The target was the small ribosomal subunit protein bS6 from Mycobacterium tuberculosis: MRPYEIMVILDPTLDERTVAPSLETFLNVVRKDGGKVEKVDIWGKRRLAYEIAKHAEGIYVVIDVKAAPATVSELDRQLSLNESVLRTKVMRTDKH

The starting antibody Fv, numbered sequentially along each chain, was: VH: QITLKESGPTLVKPTQTLTLTCTFSGFSLSTSGVDVSWIRQPPGKALEWLASIFRDDRKSYNPSLKSRLTVTKDTSKNQVVLTMTNMDPVDTATYYCARIEFGRFAYWGQGTLVTVSS VL: DIQMTQSPSSLSTSVGDRVTITCRASQDILFMLAWYQQKPGKAPKLLIYDADNLQSGVASRFSGSGSGTDFTFTISSLQPEDVATYFCQQVFDTPITFGQGTKLEIK

This is the structural model for those sequences.
């Protein structure tokens, strides 16, 4: 199990109150494999310095997990297939 | 292969308006989109972002220069145009156009040095 | 505006040495940082995007790490052709801003 930070930019047209519930199905990938979701930090809707799929804004979410590399790869894959997910970035936080 | 090339005057007098053109090759603005930024670099100094124009014709300007800048797109000529008013010697720099994707610049023009002096 | 501060401003070292350059953002920019190489008279060349992703066609001796406010660029084994100025760039917010650069030379 290794620490990861997962940054997600979501479709700005989503209702922010539904963001945490909609993420739970993805986060269960981590829990089912014996990992741990340490933190889910919803930064809210922010202006982008560029455009993604013609959106000039996005909802930023930062997720801290401890999980196996294969578990995180599967989570990233599932997030990337969702139409409401504009970008993902996976960072391993125990390396320099 | 997509390439970009800057063109325009190399010498401008103080108070004059600078017009620079970025011309694309290997790509058509009329059938596909590309997002473009203008960036300058004074000799020996850091790069400074000036403006971006996106494929949906939205524009973004550096707030410190916004009153002096206009960026436009001419799809019939496959060009993006930057206009900068009231030039001053401190505006002497190499001016680049670059393709912006996800906030990064993988494709740059060769740059054009613009000197502002009496 | 987000200020990007690089360290060191210049560096002179030997072929084969490990080179480390740091970039600090004045606020949290998540992963939204790129590293560029610039040789005299040339346009910048993108090396690293999204803090740690190697751009296609860039040598594997170049790497990046970090998130938030503190970022590191590394050349694992310096080569003669790596003499250049290196700088970081954030795109978390407008205006897009660049570091002042680190001039790298060989002893």
């Amino acid at each position: 199990m290794r620490p990861y930070e997962i940054m997600v930019i979501l479709d700005p047209t989503l209702d922010e109150r539904t963001v945490a519930p909609s993420l739970e199905t993805f986060l269960n990938v981590v829990r089912k494999d014996g990992g741990k979701v340490e933190k889910v930090d919803i930064w809210g809707k922010r202006r982008l310095a560029y455009e993604i799929a013609k959106h000039a804004e996005g909802i930023y979410v930062v997720i801290d997990v401890k999980a196996a590399p294969a578990t995180v790869s599967e989570l990233d894959r599932q997030l990337s297939l969702n139409e409401s997910v504009l970008r993902t970035k996976v960072m391993r936080t125990d390396k320099h | 292969q997509i390439t970009l090339k800057e063109s325009g005057p190399t010498l401008v007098k103080p108070t004059q308006t600078l017009t620079l053109t970025c011309t694309f090759s290997g790509f058509s603005l009329s059938t596909s989109g590309v997002d473009v930024s203008w960036i300058r670099q004074p000799p020996g100094k850091a790069l400074e972002w000036l403006a971006s124009i996106f494929r949906d014709d939205r524009k973004s300007y550096n707030p410190s220069l916004k009153s002096r800048l206009t960026v436009t797109k001419d799809t019939s000529k496959n060009q993006v145009v930057l206009t900068m008013t009231n030039m001053d010697p401190v505006d002497t720099a190499t001016y680049y156009c670059a393709r912006i994707e996800f906030g990064r610049f993988a494709y740059w023009g060769q740059g054009t040095l613009v000197t502002v002096s009496s | 505006d987000i200020q990007m501060t690089q360290s060191p401003s210049s560096l002179s070292t030997s072929v084969g040495d490990r080179v480390t350059i740091t970039c600090r953002a004045s606020q949290d920019i998540l992963f939204m940082l790129a590293w560029y190489q610039q040789k005299p008279g040339k346009a910048p060349k993108l090396l690293i995007y999204d803090a740690d992703n190697l751009q296609s066609g860039v040598a594997s001796r170049f790497s990046g790490s970090g998130s938030g406010t503190d970022f590191t660029f590394t050349i694992s084994s310096l080569q003669p052709e790596d003499v250049a100025t290196y700088f970081c760039q954030q795109v978390f917010d407008t205006p897009i801003t660049f570091g002042q650069g680190t001039k790298l030379e060989i002893k």

All structures and effects on binding described here were computed, and are best read as plausible estimates rather than measurements.

In the first step, VH F102W in CDR-H3 ranked worse than the starting design. The phenylalanine had rested against target Y50, I52 and R87, whereas the larger indole no longer lay against Y50. VL D93 and VL T94 also lost their polar links to target R47.

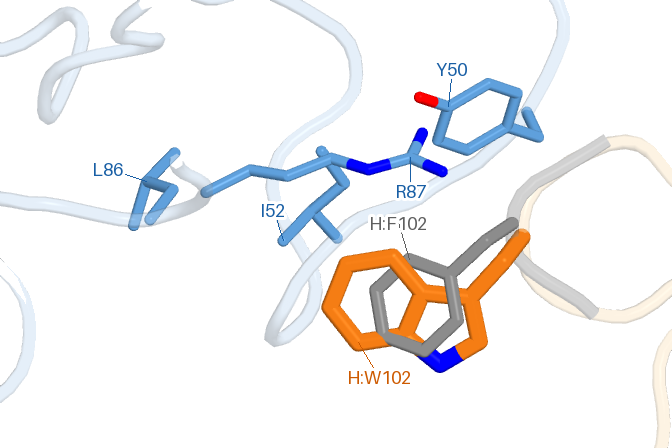
VH F102W is shown near target Y50, I52 and R87, with the old side chain gray, the new one orange and target residues blue. Dashes in these pictures mark polar contacts in a single prediction; a bond that most other predictions lack is treated as absent in the text.

The neighbouring replacement, VH G103F, was predicted to diminish binding. Glycine had only grazed target Y50, and the new ring reached Y50, I52 and R87. However, VH F102 lost its own contact with Y50, suggesting that the adjacent rings competed for one surface.

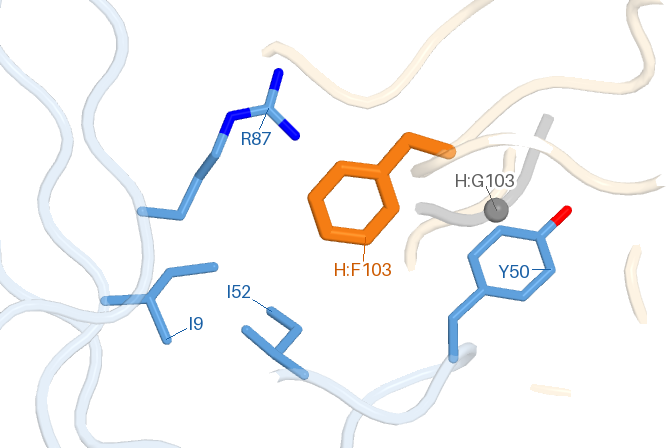
VH G103F is shown with target I9, Y50, I52 and R87.

The calculation disfavored VH F54K in CDR-H2. A ring lying against target Y50 and E51 gave way to a lysine that merely brushed A49, and VH F102 lost target Y50 and I52. A new salt bridge from VH R55 to target E51 apparently could not repay the lost packing.

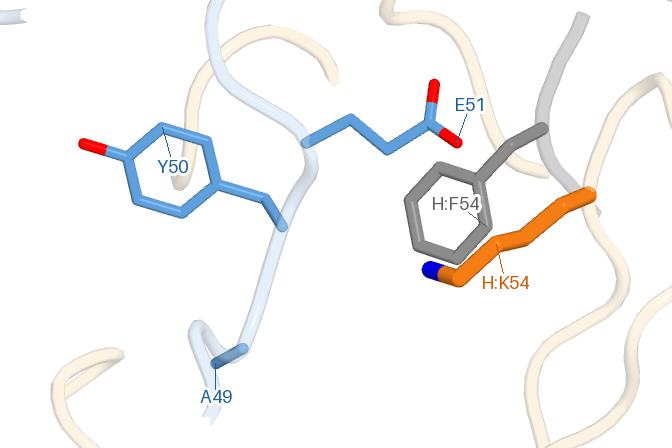
VH F54K is shown with target A49, Y50 and E51.

Combining VH F102K with VL N53D in CDR-L2 left the ranking essentially unchanged. The lysine gave up the aromatic packing, while the aspartate turned a hydrogen bond to target K89 into a salt bridge. A loss and a gain may have cancelled, but neither replacement was tested alone, and neither was kept.

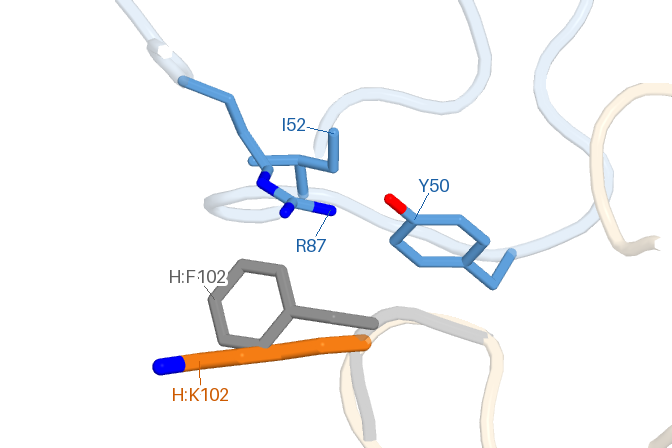
VH F102K is shown with target Y50, I52 and R87.

VH F102W, now paired with VL I96F in CDR-L3, ranked far worse. The new phenylalanine settled against target A49, but the tryptophan again missed Y50, and VL M32 traded target Y60 for Y50. Enlarging both side chains may have crowded the interface.

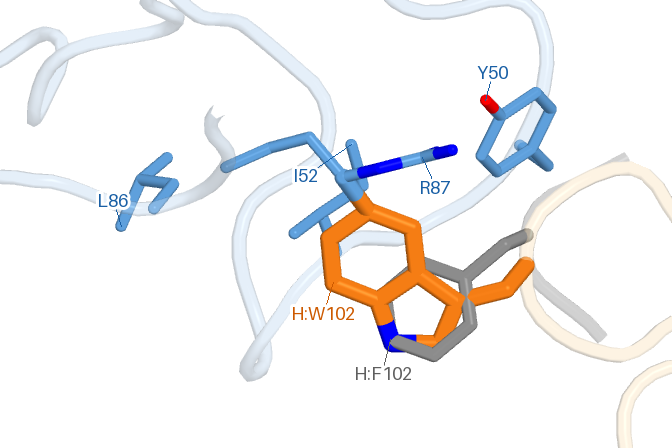
VH F102W is shown with target Y50, I52, L86 and R87.

VL F92L, also in CDR-L3, was expected to reduce affinity. Phenylalanine had spanned target W43, R46 and Y60, of which leucine retained only Y60. This broad, partly aromatic patch seemed to suit a flat ring better than a branched side chain.

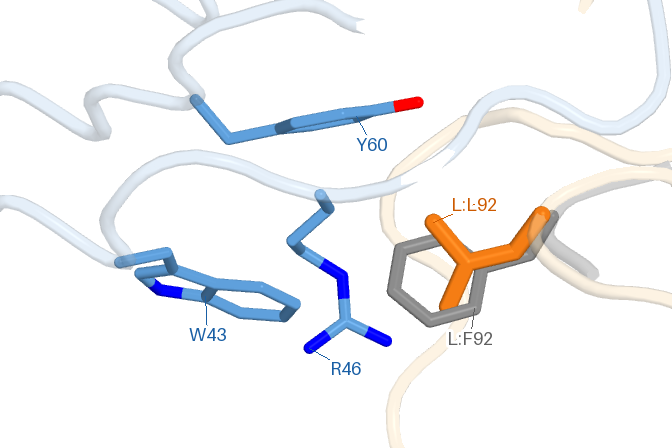
VL F92L is shown with target W43, R46 and Y60.

The next step joined VH R58M in CDR-H2 to VH F102W and was strongly disfavored. No reliable binding arrangement emerged. The arginine had touched target A56 and formed a salt bridge with E51, which methionine could not do, and this plausibly added to the cost already seen for the tryptophan.

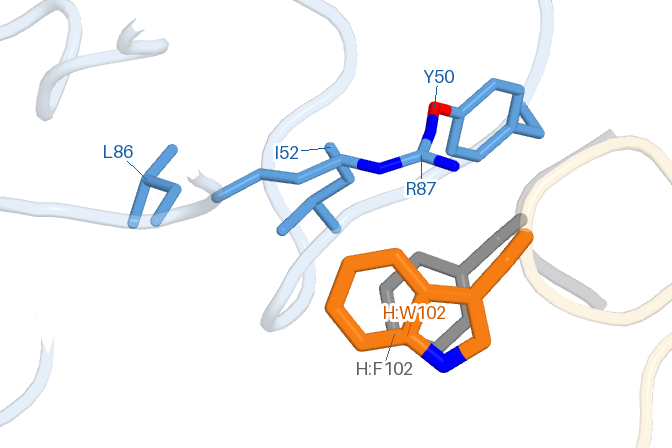
VH F102W is shown beside target Y50, I52, L86 and R87.

VH F102Y ranked slightly better and became the current lead. Unlike tryptophan or lysine, tyrosine preserved the packing against target Y50, I52 and R87, consistent with a preference for a ring of this size. No new contact accounted for the small benefit of its hydroxyl.

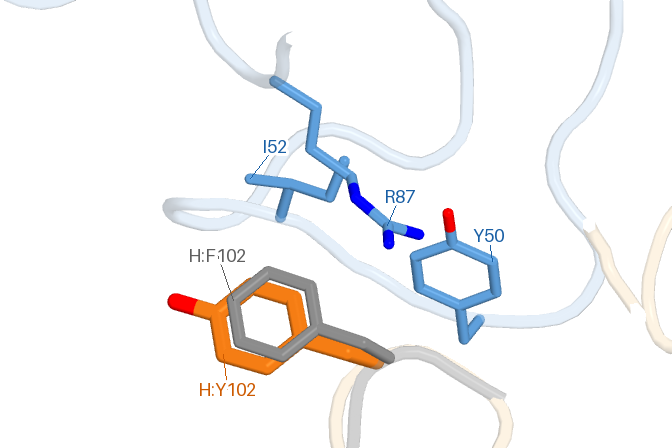
VH F102Y is shown with target Y50, I52 and R87.

On that background, a design carrying VH G103N and VL L30V was expected to be a much weaker binder, and its complex could not be modelled with confidence. The CDR-L1 leucine had lain against target M7, W43 and Y60. Valine may have been too short for this hydrophobic patch, or losing glycine may have strained CDR-H3; the effects could not be separated.

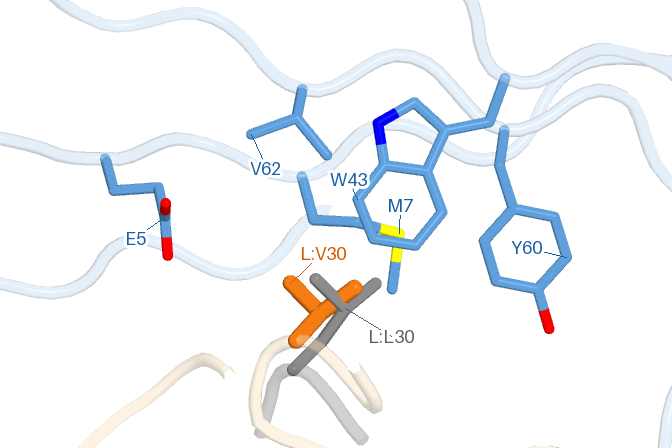
VL L30V is shown with target M7, W43, Y60 and V62.

VL N53S made no appreciable difference to predicted binding and was not retained. Serine kept the hydrogen bond to target K89, so either small polar side chain appeared adequate at this CDR-L2 position.

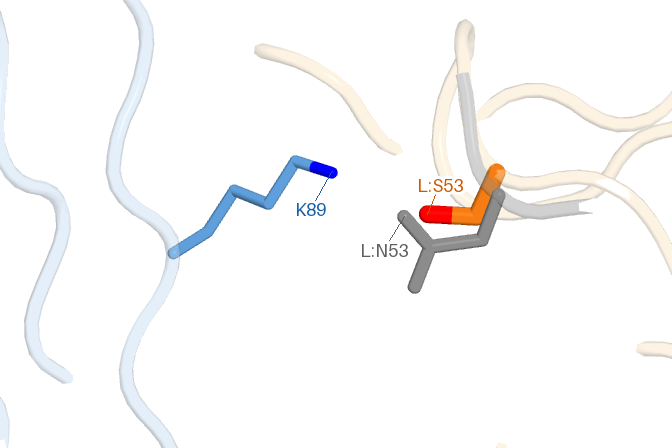
VL N53S is shown with target K89.

In CDR-L1, VL F31W ranked slightly worse than the current lead. Tryptophan maintained the contacts with target M7, R87 and K89 and added I9, so lost packing did not explain the result. VH R58 did approach the like-charged target R47, a possible minor cost.

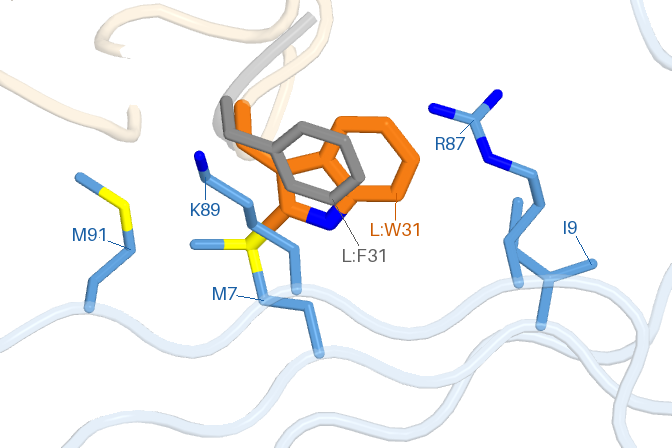
VL F31W is shown with target M7, I9, R87 and K89.

At the same position, VL F31Y was predicted to diminish binding. The ring still met target M7 and K89 but no longer R87, and VL T94 lost target A49. Accommodating the hydroxyl may have shifted the ring.

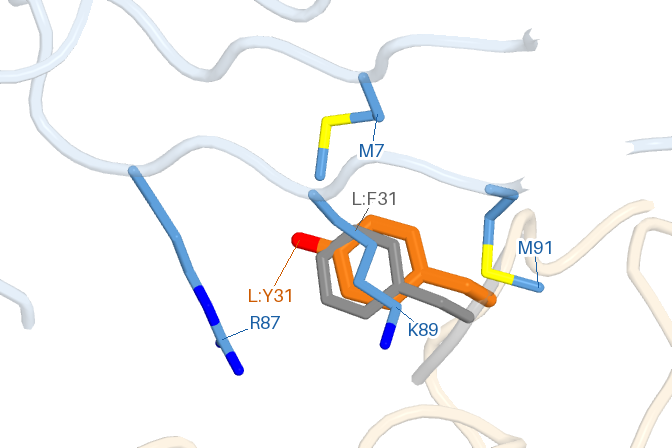
VL F31Y is shown with target M7, R87, K89 and M91.

Together, VL F31L and VL V91E in CDR-L3 were heavily disfavored, leaving the placement of the antibody uncertain. The pair removed the ring that had met target M7, R87 and K89 and put a charge where valine had touched Y50. Either could have contributed.

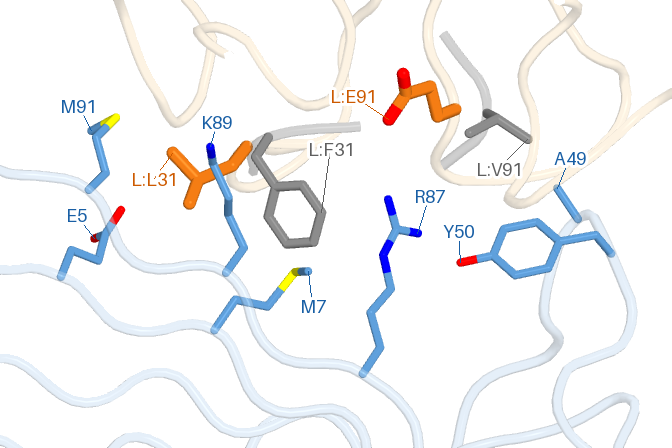
VL F31L and VL V91E are shown with target M7, Y50, R87 and K89.

VL M32W in CDR-L1 was expected to reduce affinity sharply, and it too gave no trustworthy complex. The flexible methionine had sat against target Y60, where a rigid indole was probably too bulky.

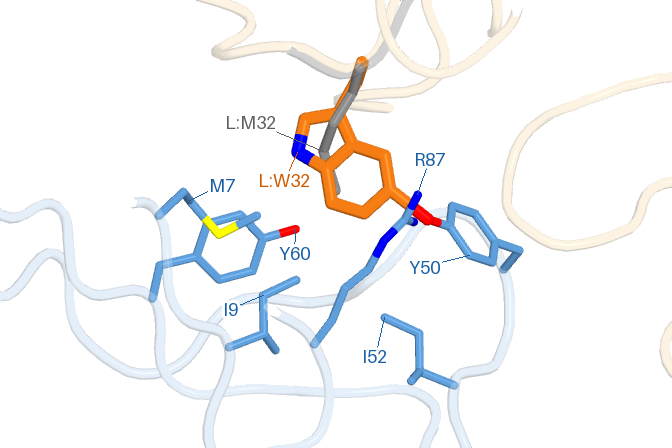
VL M32W is shown with target I9, Y50, Y60 and R87.

Taken alone, VL V91E ranked worse, though less severely than alongside VL F31L. Glutamate gave up valine's packing against target Y50 and only skimmed A49, Y50 and R87, forming no salt bridge to offset the likely cost of shedding water. VL F92 also lost target W43.

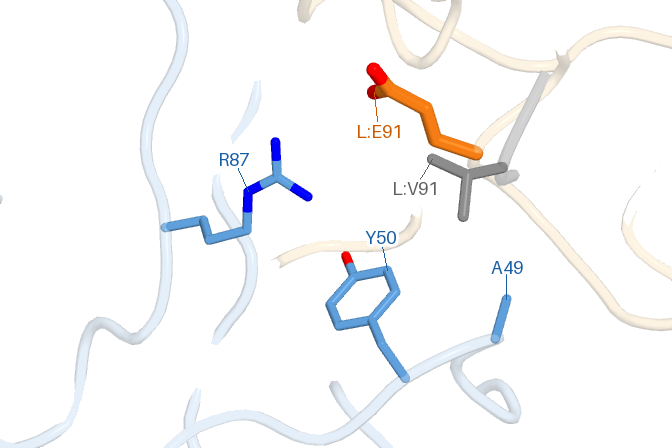
VL V91E is shown with target A49, Y50 and R87.

The calculation also disfavored VL V91I. Isoleucine stayed against target Y50, but VH Y102 lost target I52, suggesting that even an extra methylene could disturb nearby packing. Valine thus appeared to suit this position in both size and polarity.

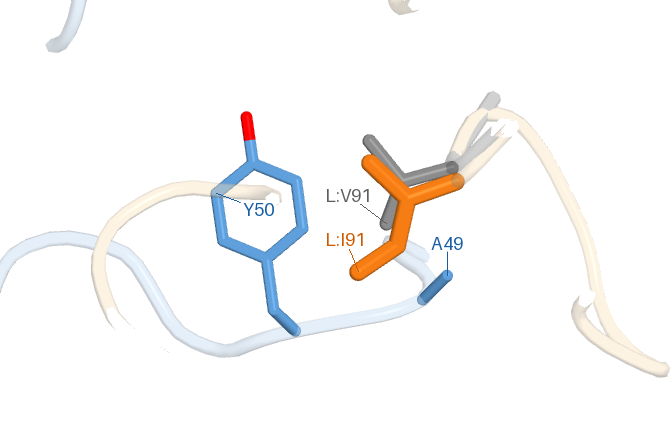
VL V91I is shown with target A49 and Y50.

VH D56E in CDR-H2 was predicted to boost binding and joined VH F102Y in the current lead. The contacts offered no clear reason. Both acids lay near the like-charged target E51, which VH D35 now also approached, while VL T94 shifted its packing from target A49 to R47. The longer side chain may have had more freedom to position its charge.

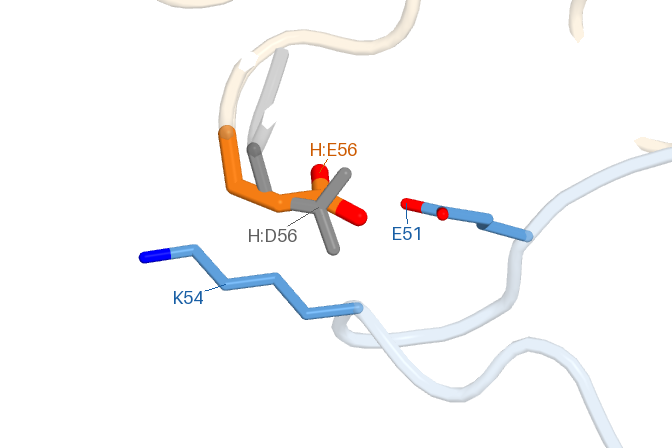
VH D56E is shown with target E51 and K54.

VH I100M in CDR-H3, combined with VL M32E, was expected to enhance affinity, and both were kept. The new methionine lay against target Y50, which isoleucine had scarcely reached. At VL position 32, nonpolar contact with target I9 and Y60 gave way to hydrogen bonds with Y50 and Y60, packing against Y50 and a salt bridge with R87. A carboxylate seemed well matched to these hydroxyls and the positive charge, although neither replacement could be credited alone. Elsewhere, VL L30 gained target V62, VL D52 gained target M91, and VL F92 formed a backbone hydrogen bond with target R46.

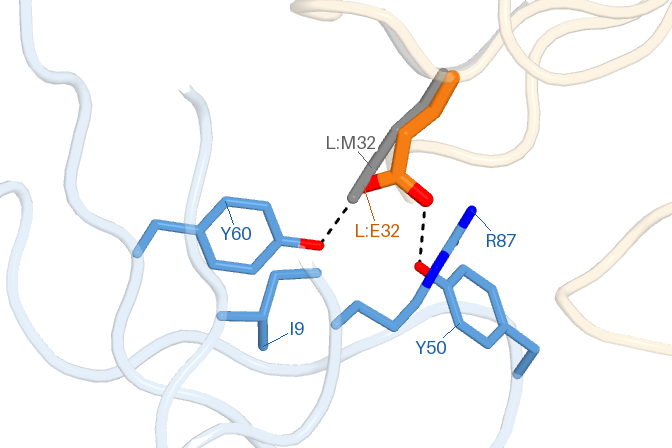
VL M32E is shown with target I9, Y50, Y60 and R87.

The best design overall carried VH D56E, VH I100M, VH F102Y and VL M32E. It ranked far better than the start, with a confidently predicted interface, and its sequence was: VH: QITLKESGPTLVKPTQTLTLTCTFSGFSLSTSGVDVSWIRQPPGKALEWLASIFREDRKSYNPSLKSRLTVTKDTSKNQVVLTMTNMDPVDTATYYCARMEYGRFAYWGQGTLVTVSS VL: DIQMTQSPSSLSTSVGDRVTITCRASQDILFELAWYQQKPGKAPKLLIYDADNLQSGVASRFSGSGSGTDFTFTISSLQPEDVATYFCQQVFDTPITFGQGTKLEIK

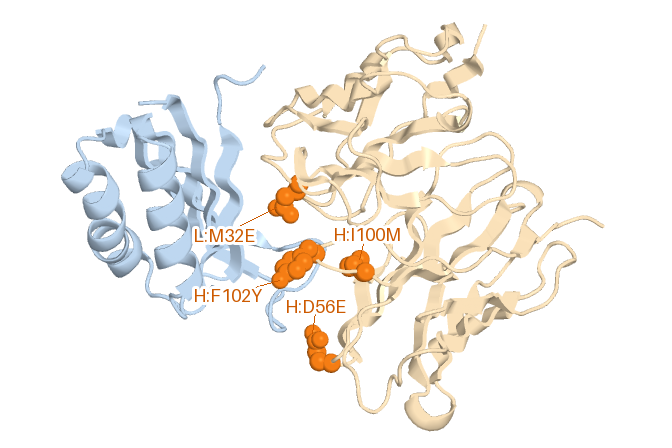
The final complex is shown with the target pale blue, the binder pale orange and the side chains that differ from the start as orange spheres.

Overall, the predictions favored a binder that surrounded target Y50 and I52 with closely fitted side chains: phenylalanine at VH 54, tyrosine at VH 102 and valine at VL 91, with glycine left at VH 103. Across the hydrophobic surface around target M7, W43 and Y60, they favored phenylalanine at VL 31 and VL 92, alongside leucine at VL 30, which was never varied alone.

The preferred polar arrangement placed acids against target R87 and K89. These were VL D50 and VL D52, both untested, and VL E32, favored in combination with VH M100. Near target E51, the best design retained the salt bridge from VH R58 and had glutamate rather than aspartate at VH 56, while VL 53 accepted either asparagine or serine opposite target K89. The calculation disfavored tryptophan at VH 102, VL 32 and, mildly, VL 31, as well as tyrosine at VL 31, an acid or extra bulk at VL 91, and loss of the rings at VH 54 or VL 92. Matching size and polarity to each patch appeared to matter more than adding contact through bulk.